How does an antibody fragment grip a surface where greasy side chains and prolines lie among charged residues, many of them on loops? That is the problem posed by this site on a phage tail assembly protein from Bradyrhizobium. A binder has to cover the nonpolar patches while leaving polar groups a partner or access to water.

The target: MADGENLNGTAAEPKPAAAPDDKIRITLDKQVVAHGEKISELVFREPTGADIEAAGVPATIDFSVDPPRIAFNQREMSAMMVQLAGVPPSTIKNLSSQDWINAAWRLSRFFVPRLTI

The starting nanobody: EVQLVESGGGLVQPGGSLTLSCAASGFTISTYIMAWYRQAPGKKRELVAGIFSNGSTIYMDSVKGRFTISRDNAKNSVYLQMNSLRAEDTAVYYCAAIYIPFDPDYDNKAYWGQGTLVTVSS

Structure prediction before any mutation:
Amino acid sequence: MADGENLNGTAAEPKPAAAPDDKIRITLDKQVVAHGEKISELVFREPTGADIEAAGVPATIDFSVDPPRIAFNQREMSAMMVQLAGVPPSTIKNLSSQDWINAAWRLSRFFVPRLTI
Amino acid sequence: EVQLVESGGGLVQPGGSLTLSCAASGFTISTYIMAWYRQAPGKKRELVAGIFSNGSTIYMDSVKGRFTISRDNAKNSVYLQMNSLRAEDTAVYYCAAIYIPFDPDYDNKAYWGQGTLVTVSS
């Protein structure tokens, strides 16, 4: 994973490599209820083709702005979060706006061609 | 110092071909999305072609089948082969290096070259 480090330059460097497991972990600023219990963390597995078939492709890159940005389909992204975290839809609907946006950003890497090292 | 330097622009007749080159210095392109944009007079700058670090490519509809983007990480360079050129392809072409961290705590970044003029005229 990880790291586009340029030993010869001053260009912006990529973020450090993720933890060893394949999951994306989001610590929540505000607890939500899943399966009758309060949780402070969402844990997302890597999506499969079945997840895309069920929820759609919830993120693309908008190249029309400078710098380019991630554009979301919000309904598809919420549906993807439900599937990947294994939580009820109400859990995702009750996320704070900041927690939803952070999760959407972190998941977006799965829906655009991956940067490789 | 980060630089992108385009070359290869010029005057060409309709149906002709040109190869644009973009040489990067001050950073390595291997982890960046590399792209060509163009801006015709009085128009907004628009994406022409992009190439991701894994080699996947995207193209605007009007250039598909005529233009090919490629990258050579060993030469720290990116290229745009333009075939079957049309008058509407006339524009200043810009090379861009795009970094997307996929994390809202870190900014996306784009570096731009100075541009190279392509004129398609009989």

All structures here are computed, and every change in binding is a model's judgment of the interface rather than a measurement. Residues are numbered sequentially along each chain, with no antibody scheme. Mutations are always in the binder, and each mutant is built on the working design, which is replaced only by a predicted improvement.

## F52→L + F102→Y

F52 in CDR2 rests on target I61 and P113, and F102 in CDR3 on target I70, S108, R109 and V112. Is F52→L + F102→Y a poorer binder?

Yes, it is predicted to be far poorer, with no reliable placement on the target. Either the lost ring or the added hydroxyl could be responsible.

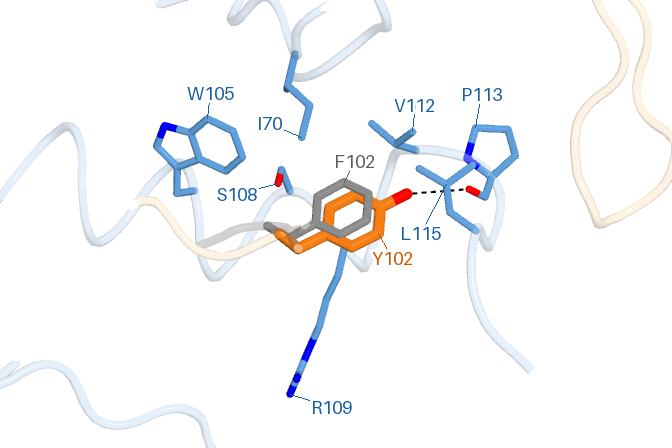
F102→Y near target I70, R109 and V112, with the old side chain gray, the new one orange and target residues blue. Only one of the repeated predictions is pictured each time, with dashes for its possible hydrogen bonds; the discussion ignores those that don't recur across predictions.

## K109→R

K109 in CDR3 grazes target P67. Does K109→R send binding up or down, or leave it flat?

Flat, the model says. Arginine keeps both the positive charge and the faint contact.

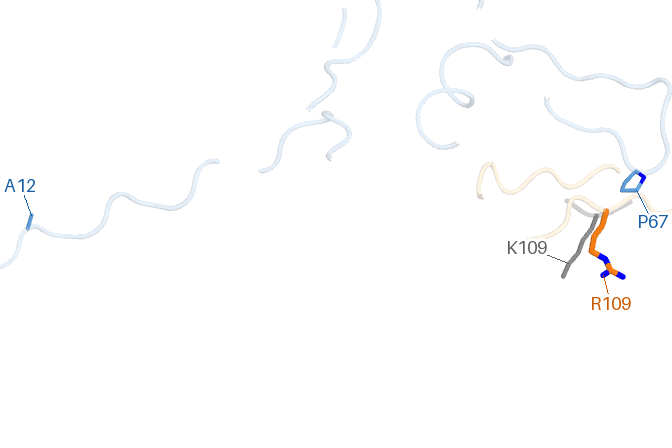
K109→R with target A12 and P67.

## Y32→L

Y32 in CDR1 has no consistent target partner. If we make Y32→L, do we lose affinity?

No, predicted affinity is kept. The binder shifts position, but leucine finds no lasting contact either.

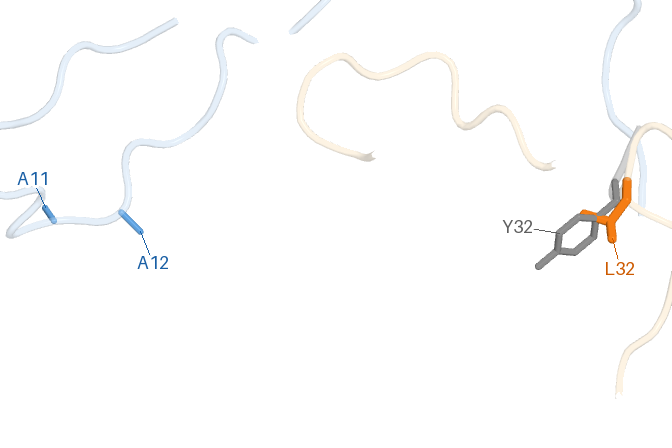
Y32→L with target A11 and A12.

## Y32→T + N108→L

Unlike the unengaged Y32, N108 in CDR3 lies against target P67 and hydrogen-bonds to the backbone of target P68. Is Y32→T + N108→L likely to reinforce the interaction?

No, it is predicted to undermine it severely, and no convincing complex emerges. Leucine may fit poorly beside that polar backbone, though threonine cannot be cleared of blame.

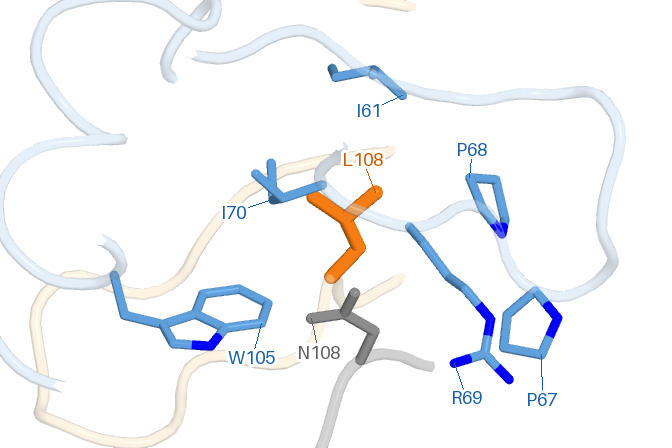
N108→L with target P67, P68 and R69.

## P101→S

P101 sits between two CDR3 contact residues without steadily touching the target itself. Does P101→S make a poorer binder?

No, it is predicted to be a better one, and it becomes the working design. The binder resettles, serine brushes target I70 and W105, and binder I100 gains contact with target P68. Removing proline's backbone constraint may let the loop fit more closely.

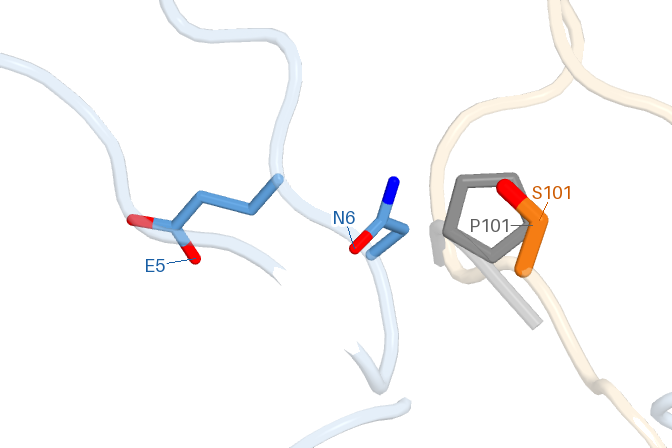
P101→S with target E5 and N6.

## F102→Y + N108→L

F102 still occupies the patch around target I70 and V112, while N108 holds target P67 and P68. Up, down or flat for F102→Y + N108→L?

Sharply down in the prediction, with no trustworthy binding geometry. Both mutations have now appeared in two failing pairs, making each suspect without isolating either.

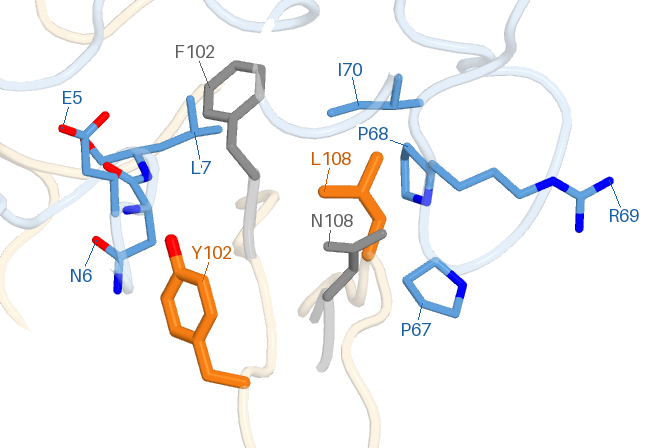
F102→Y + N108→L, laid onto the earlier design's pose, with target P67, P68 and I70.

## F52→A + Y99→G

F52 now covers target I61, P113 and L115, whereas Y99 in CDR3 has no regular contact. Does F52→A + Y99→G cost affinity?

Yes, computed affinity falls steeply. The binder moves, and alanine reaches only target P113. Lost hydrophobic coverage is a likely cause, although glycine may also loosen CDR3.

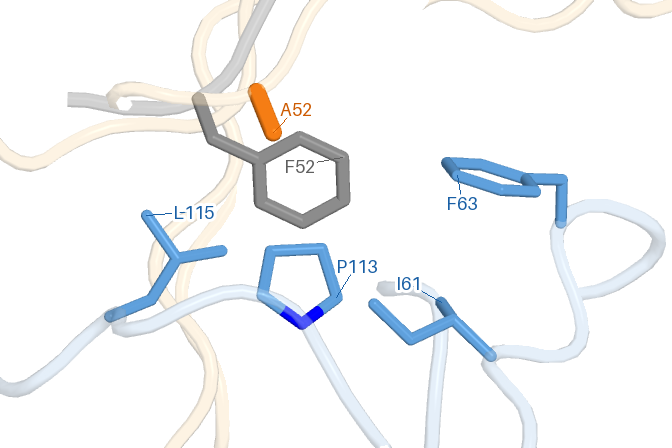
F52→A with target I61, F63, P113 and L115.

## N54→D + D103→Q

N54 in CDR2 skims target P113 and R114, and D103 in CDR3 lacks a stable partner. Should N54→D + D103→Q strengthen the interaction?

No, it is expected to stay about as it is. Aspartate keeps the same light contacts and glutamine just reaches target W105. A negative charge near an arginine does not guarantee a salt bridge.

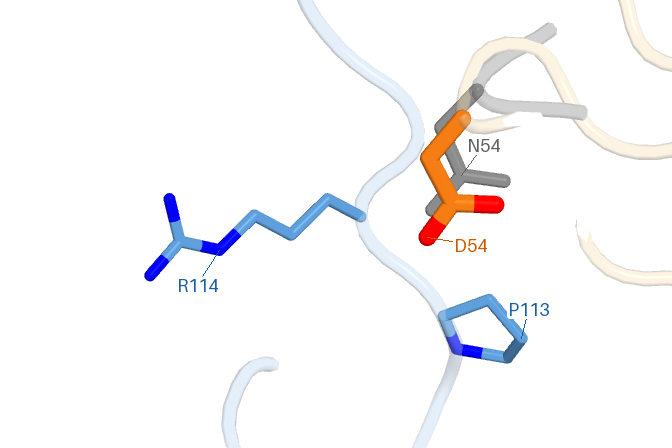
N54→D with target P113 and R114.

## F52→I + F102→W

These two rings cover the patches around target I61 and I70, respectively. Is F52→I + F102→W a poorer binder than the working design?

Yes, poorer by prediction. Isoleucine retains only target P113. Tryptophan lies on target R109, V112, P113 and R114, giving up I70 and S108. Either loss of packing could matter.

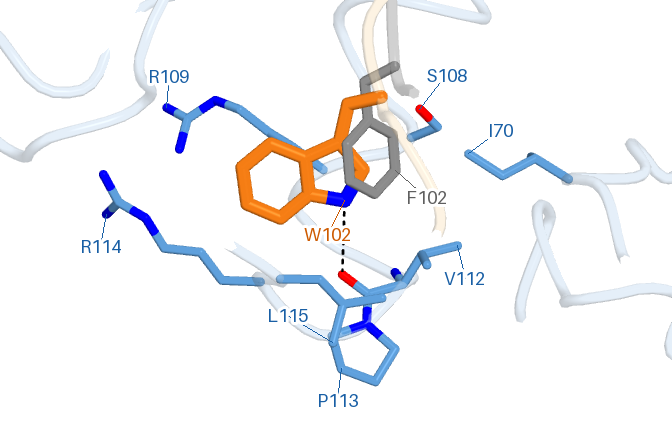
F102→W with target I70, R109, V112 and R114.

## S53→E

S53 in CDR2 hydrogen-bonds to the backbone of target L115. Which way does S53→E move binding, if at all?

Modelled binding stays flat. Glutamate leans on target R114 and L115, perhaps making up for the lost hydrogen bond.

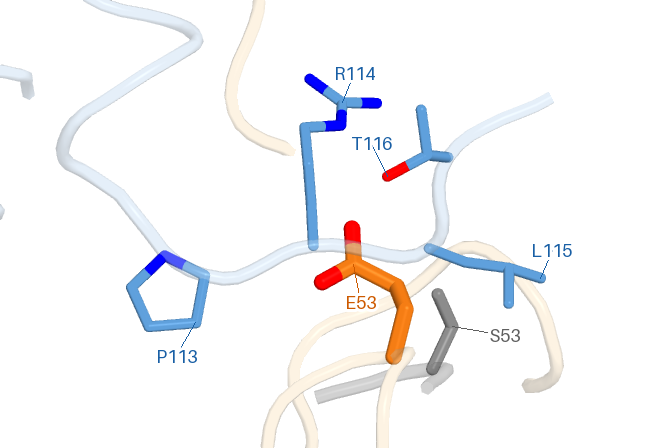
S53→E with target R114 and L115.

## Y99→T + F102→W

Y99 remains unengaged, while F102 meets target I70, S108, R109 and V112. Do we lose affinity with Y99→T + F102→W?

No, predicted affinity holds. Tryptophan contacts target S108, R109 and R114, threonine meets target N8, and binder I100 adds target R69. This points toward F52→I as the earlier problem, unless threonine is compensating here.

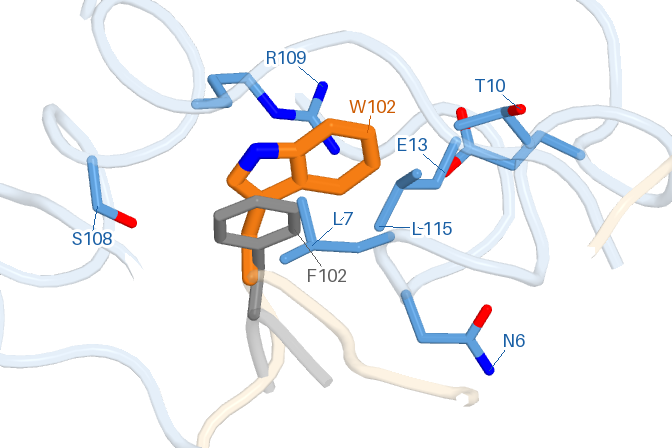
F102→W with target S108, R109 and L115.

## S101→L

S101 touches target I70 and W105 only lightly. Is the bulkier S101→L likely to reinforce the interaction?

No, the model expects it to weaken. Leucine settles against target N6 instead. Since serine outperforms both proline and leucine, this position seems to prefer a small, polar residue.

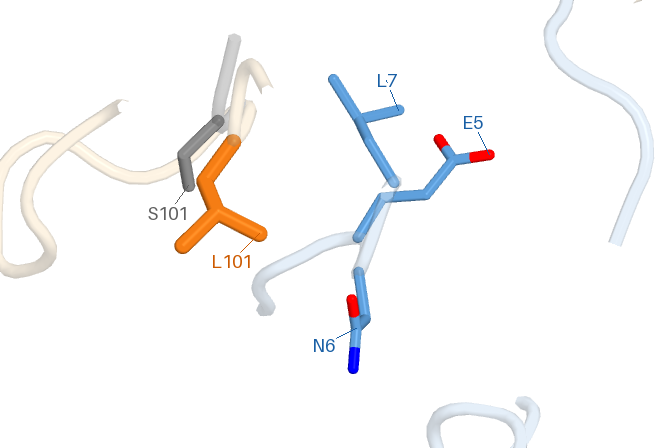
S101→L with target E5, N6 and L7.

## A110→W

A110 in CDR3 sits against target P67. Does A110→W give a poorer binder?

Yes, a far poorer one in the prediction, which finds no dependable way to dock it. A space that suits a methyl group probably cannot hold tryptophan's double ring.

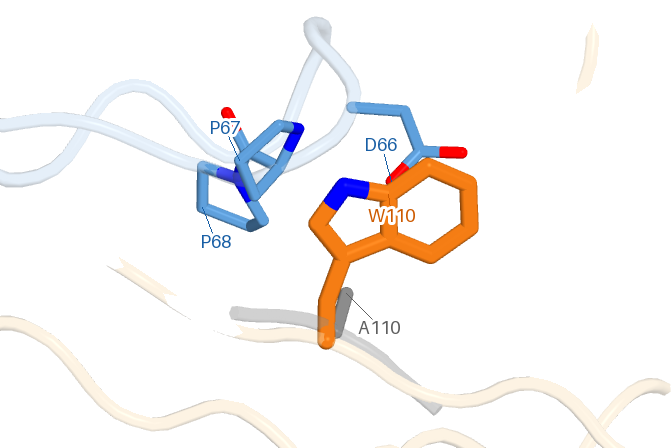
A110→W, laid onto the earlier design's pose, with target D66, P67 and P68.

## I100→M + F102→L

I100 in CDR3 contacts target I61, P68 and I70, next to the patch beneath binder F102. Is binding up, down or flat after I100→M + F102→L?

Flat, as computed. Methionine keeps those partners and adds target R69 and L115, while leucine retains target I70, R109 and V112. Hydrophobic character may matter more here than exact shape.

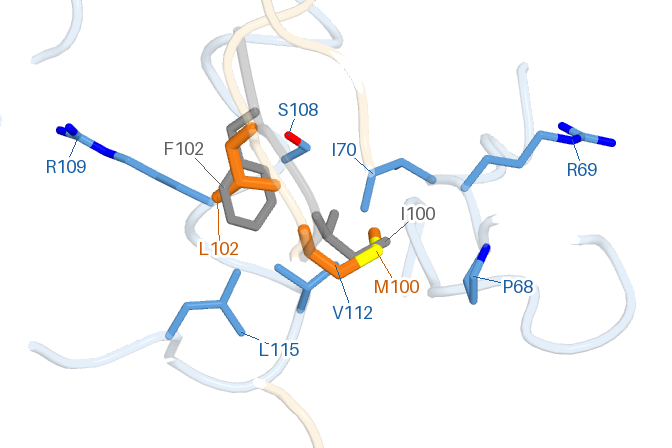
I100→M + F102→L with target P68, I70, V112 and L115.

## S53→G + N108→S

S53 and N108 each hydrogen-bond to the target backbone, at L115 and P68 respectively. If we make S53→G + N108→S, does affinity fall?

No, predicted affinity rises, and both mutations join the working design. Both hydrogen bonds disappear: glycine skirts target residues R114 to I117, and serine keeps the contact with target P67. Binder N54 now presses on target R114. Smaller residues may allow closer seating, but their separate contributions are unknown.

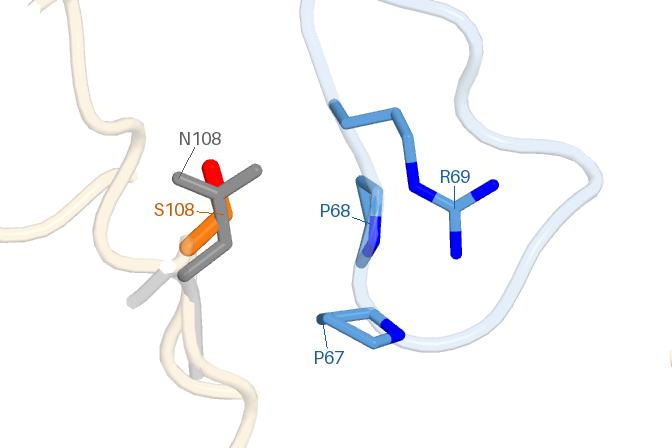
N108→S with target P67, P68 and R69.

## S30→K

S30 in CDR1 makes marginal contact with target L115. Would S30→K reinforce the interaction?

No, it is predicted to change little. Lysine stays just as peripheral, and a new contact between binder S108 and target R69 brings no evident benefit.

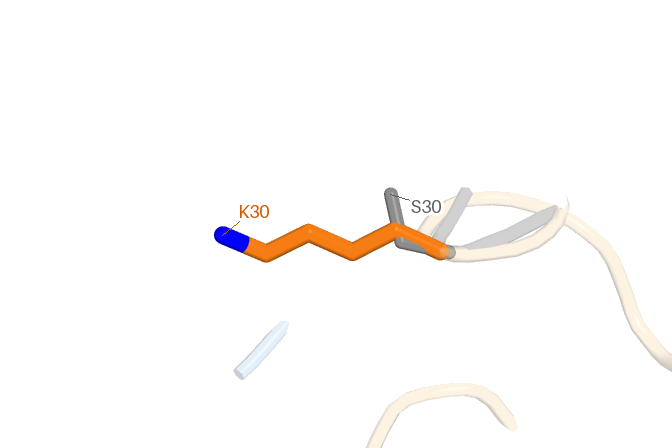
S30→K, with no target residue close enough to draw.

## Y32→L + D103→S

Y32 still lacks a steady partner, and D103 now brushes target W105. Is Y32→L + D103→S a poorer binder?

No, it is predicted to be better, and both mutations are kept. Leucine meets target L7. Target E13 gains hydrogen bonds from binder Y99 and S101 and from the backbones of binder F102 and S103. Removing aspartate's negative charge plausibly lets this glutamate approach. Y32→L alone is neutral in the starting design, but it may contribute in this altered setting.

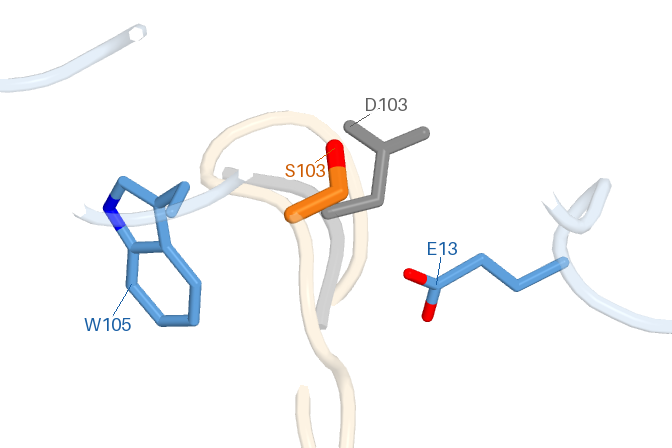
D103→S, with the old binder laid onto the new pose, beside target E13 and W105.

## What this target wants

The best design carries Y32→L + S53→G + P101→S + D103→S + N108→S and is predicted to bind far better than the start, with a confidently modelled interface.

Its sequence: EVQLVESGGGLVQPGGSLTLSCAASGFTISTLIMAWYRQAPGKKRELVAGIFGNGSTIYMDSVKGRFTISRDNAKNSVYLQMNSLRAEDTAVYYCAAIYISFSPDYDSKAYWGQGTLVTVSS

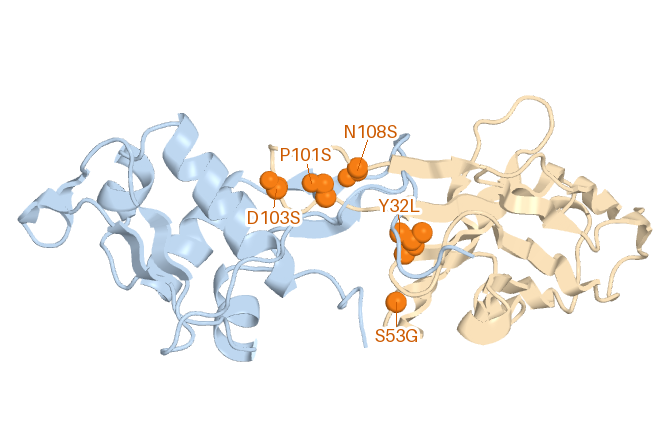
The whole final complex, with the target pale blue, the binder pale orange and side chains that differ from the start as orange spheres.

The predictions favor keeping a hydrophobic center. Binder F52 covers target I61 and P113, and every mutant replacing it fares worse, although each carries a second mutation. Binder I100 and F102 cover the region around target I70 and tolerate some nonpolar alternatives. Binder I33, L47, I58 and I98 surround target F63, whose backbone bonds to binder Y37, while binder R45 and W112 engage target D66. These latter positions are untested by mutation.

Around that center, the predictions favor small residues in the binder: serine at 101, glycine at 53 together with serine at 108, and alanine at 110. They also favor serine at 103 together with leucine at 32, engaging E13 and L7 near the target's N-terminus. They argue against leucine at 101, tryptophan at 110 and, on evidence from pairs only, shrinking F52 or introducing tyrosine at 102 or leucine at 108.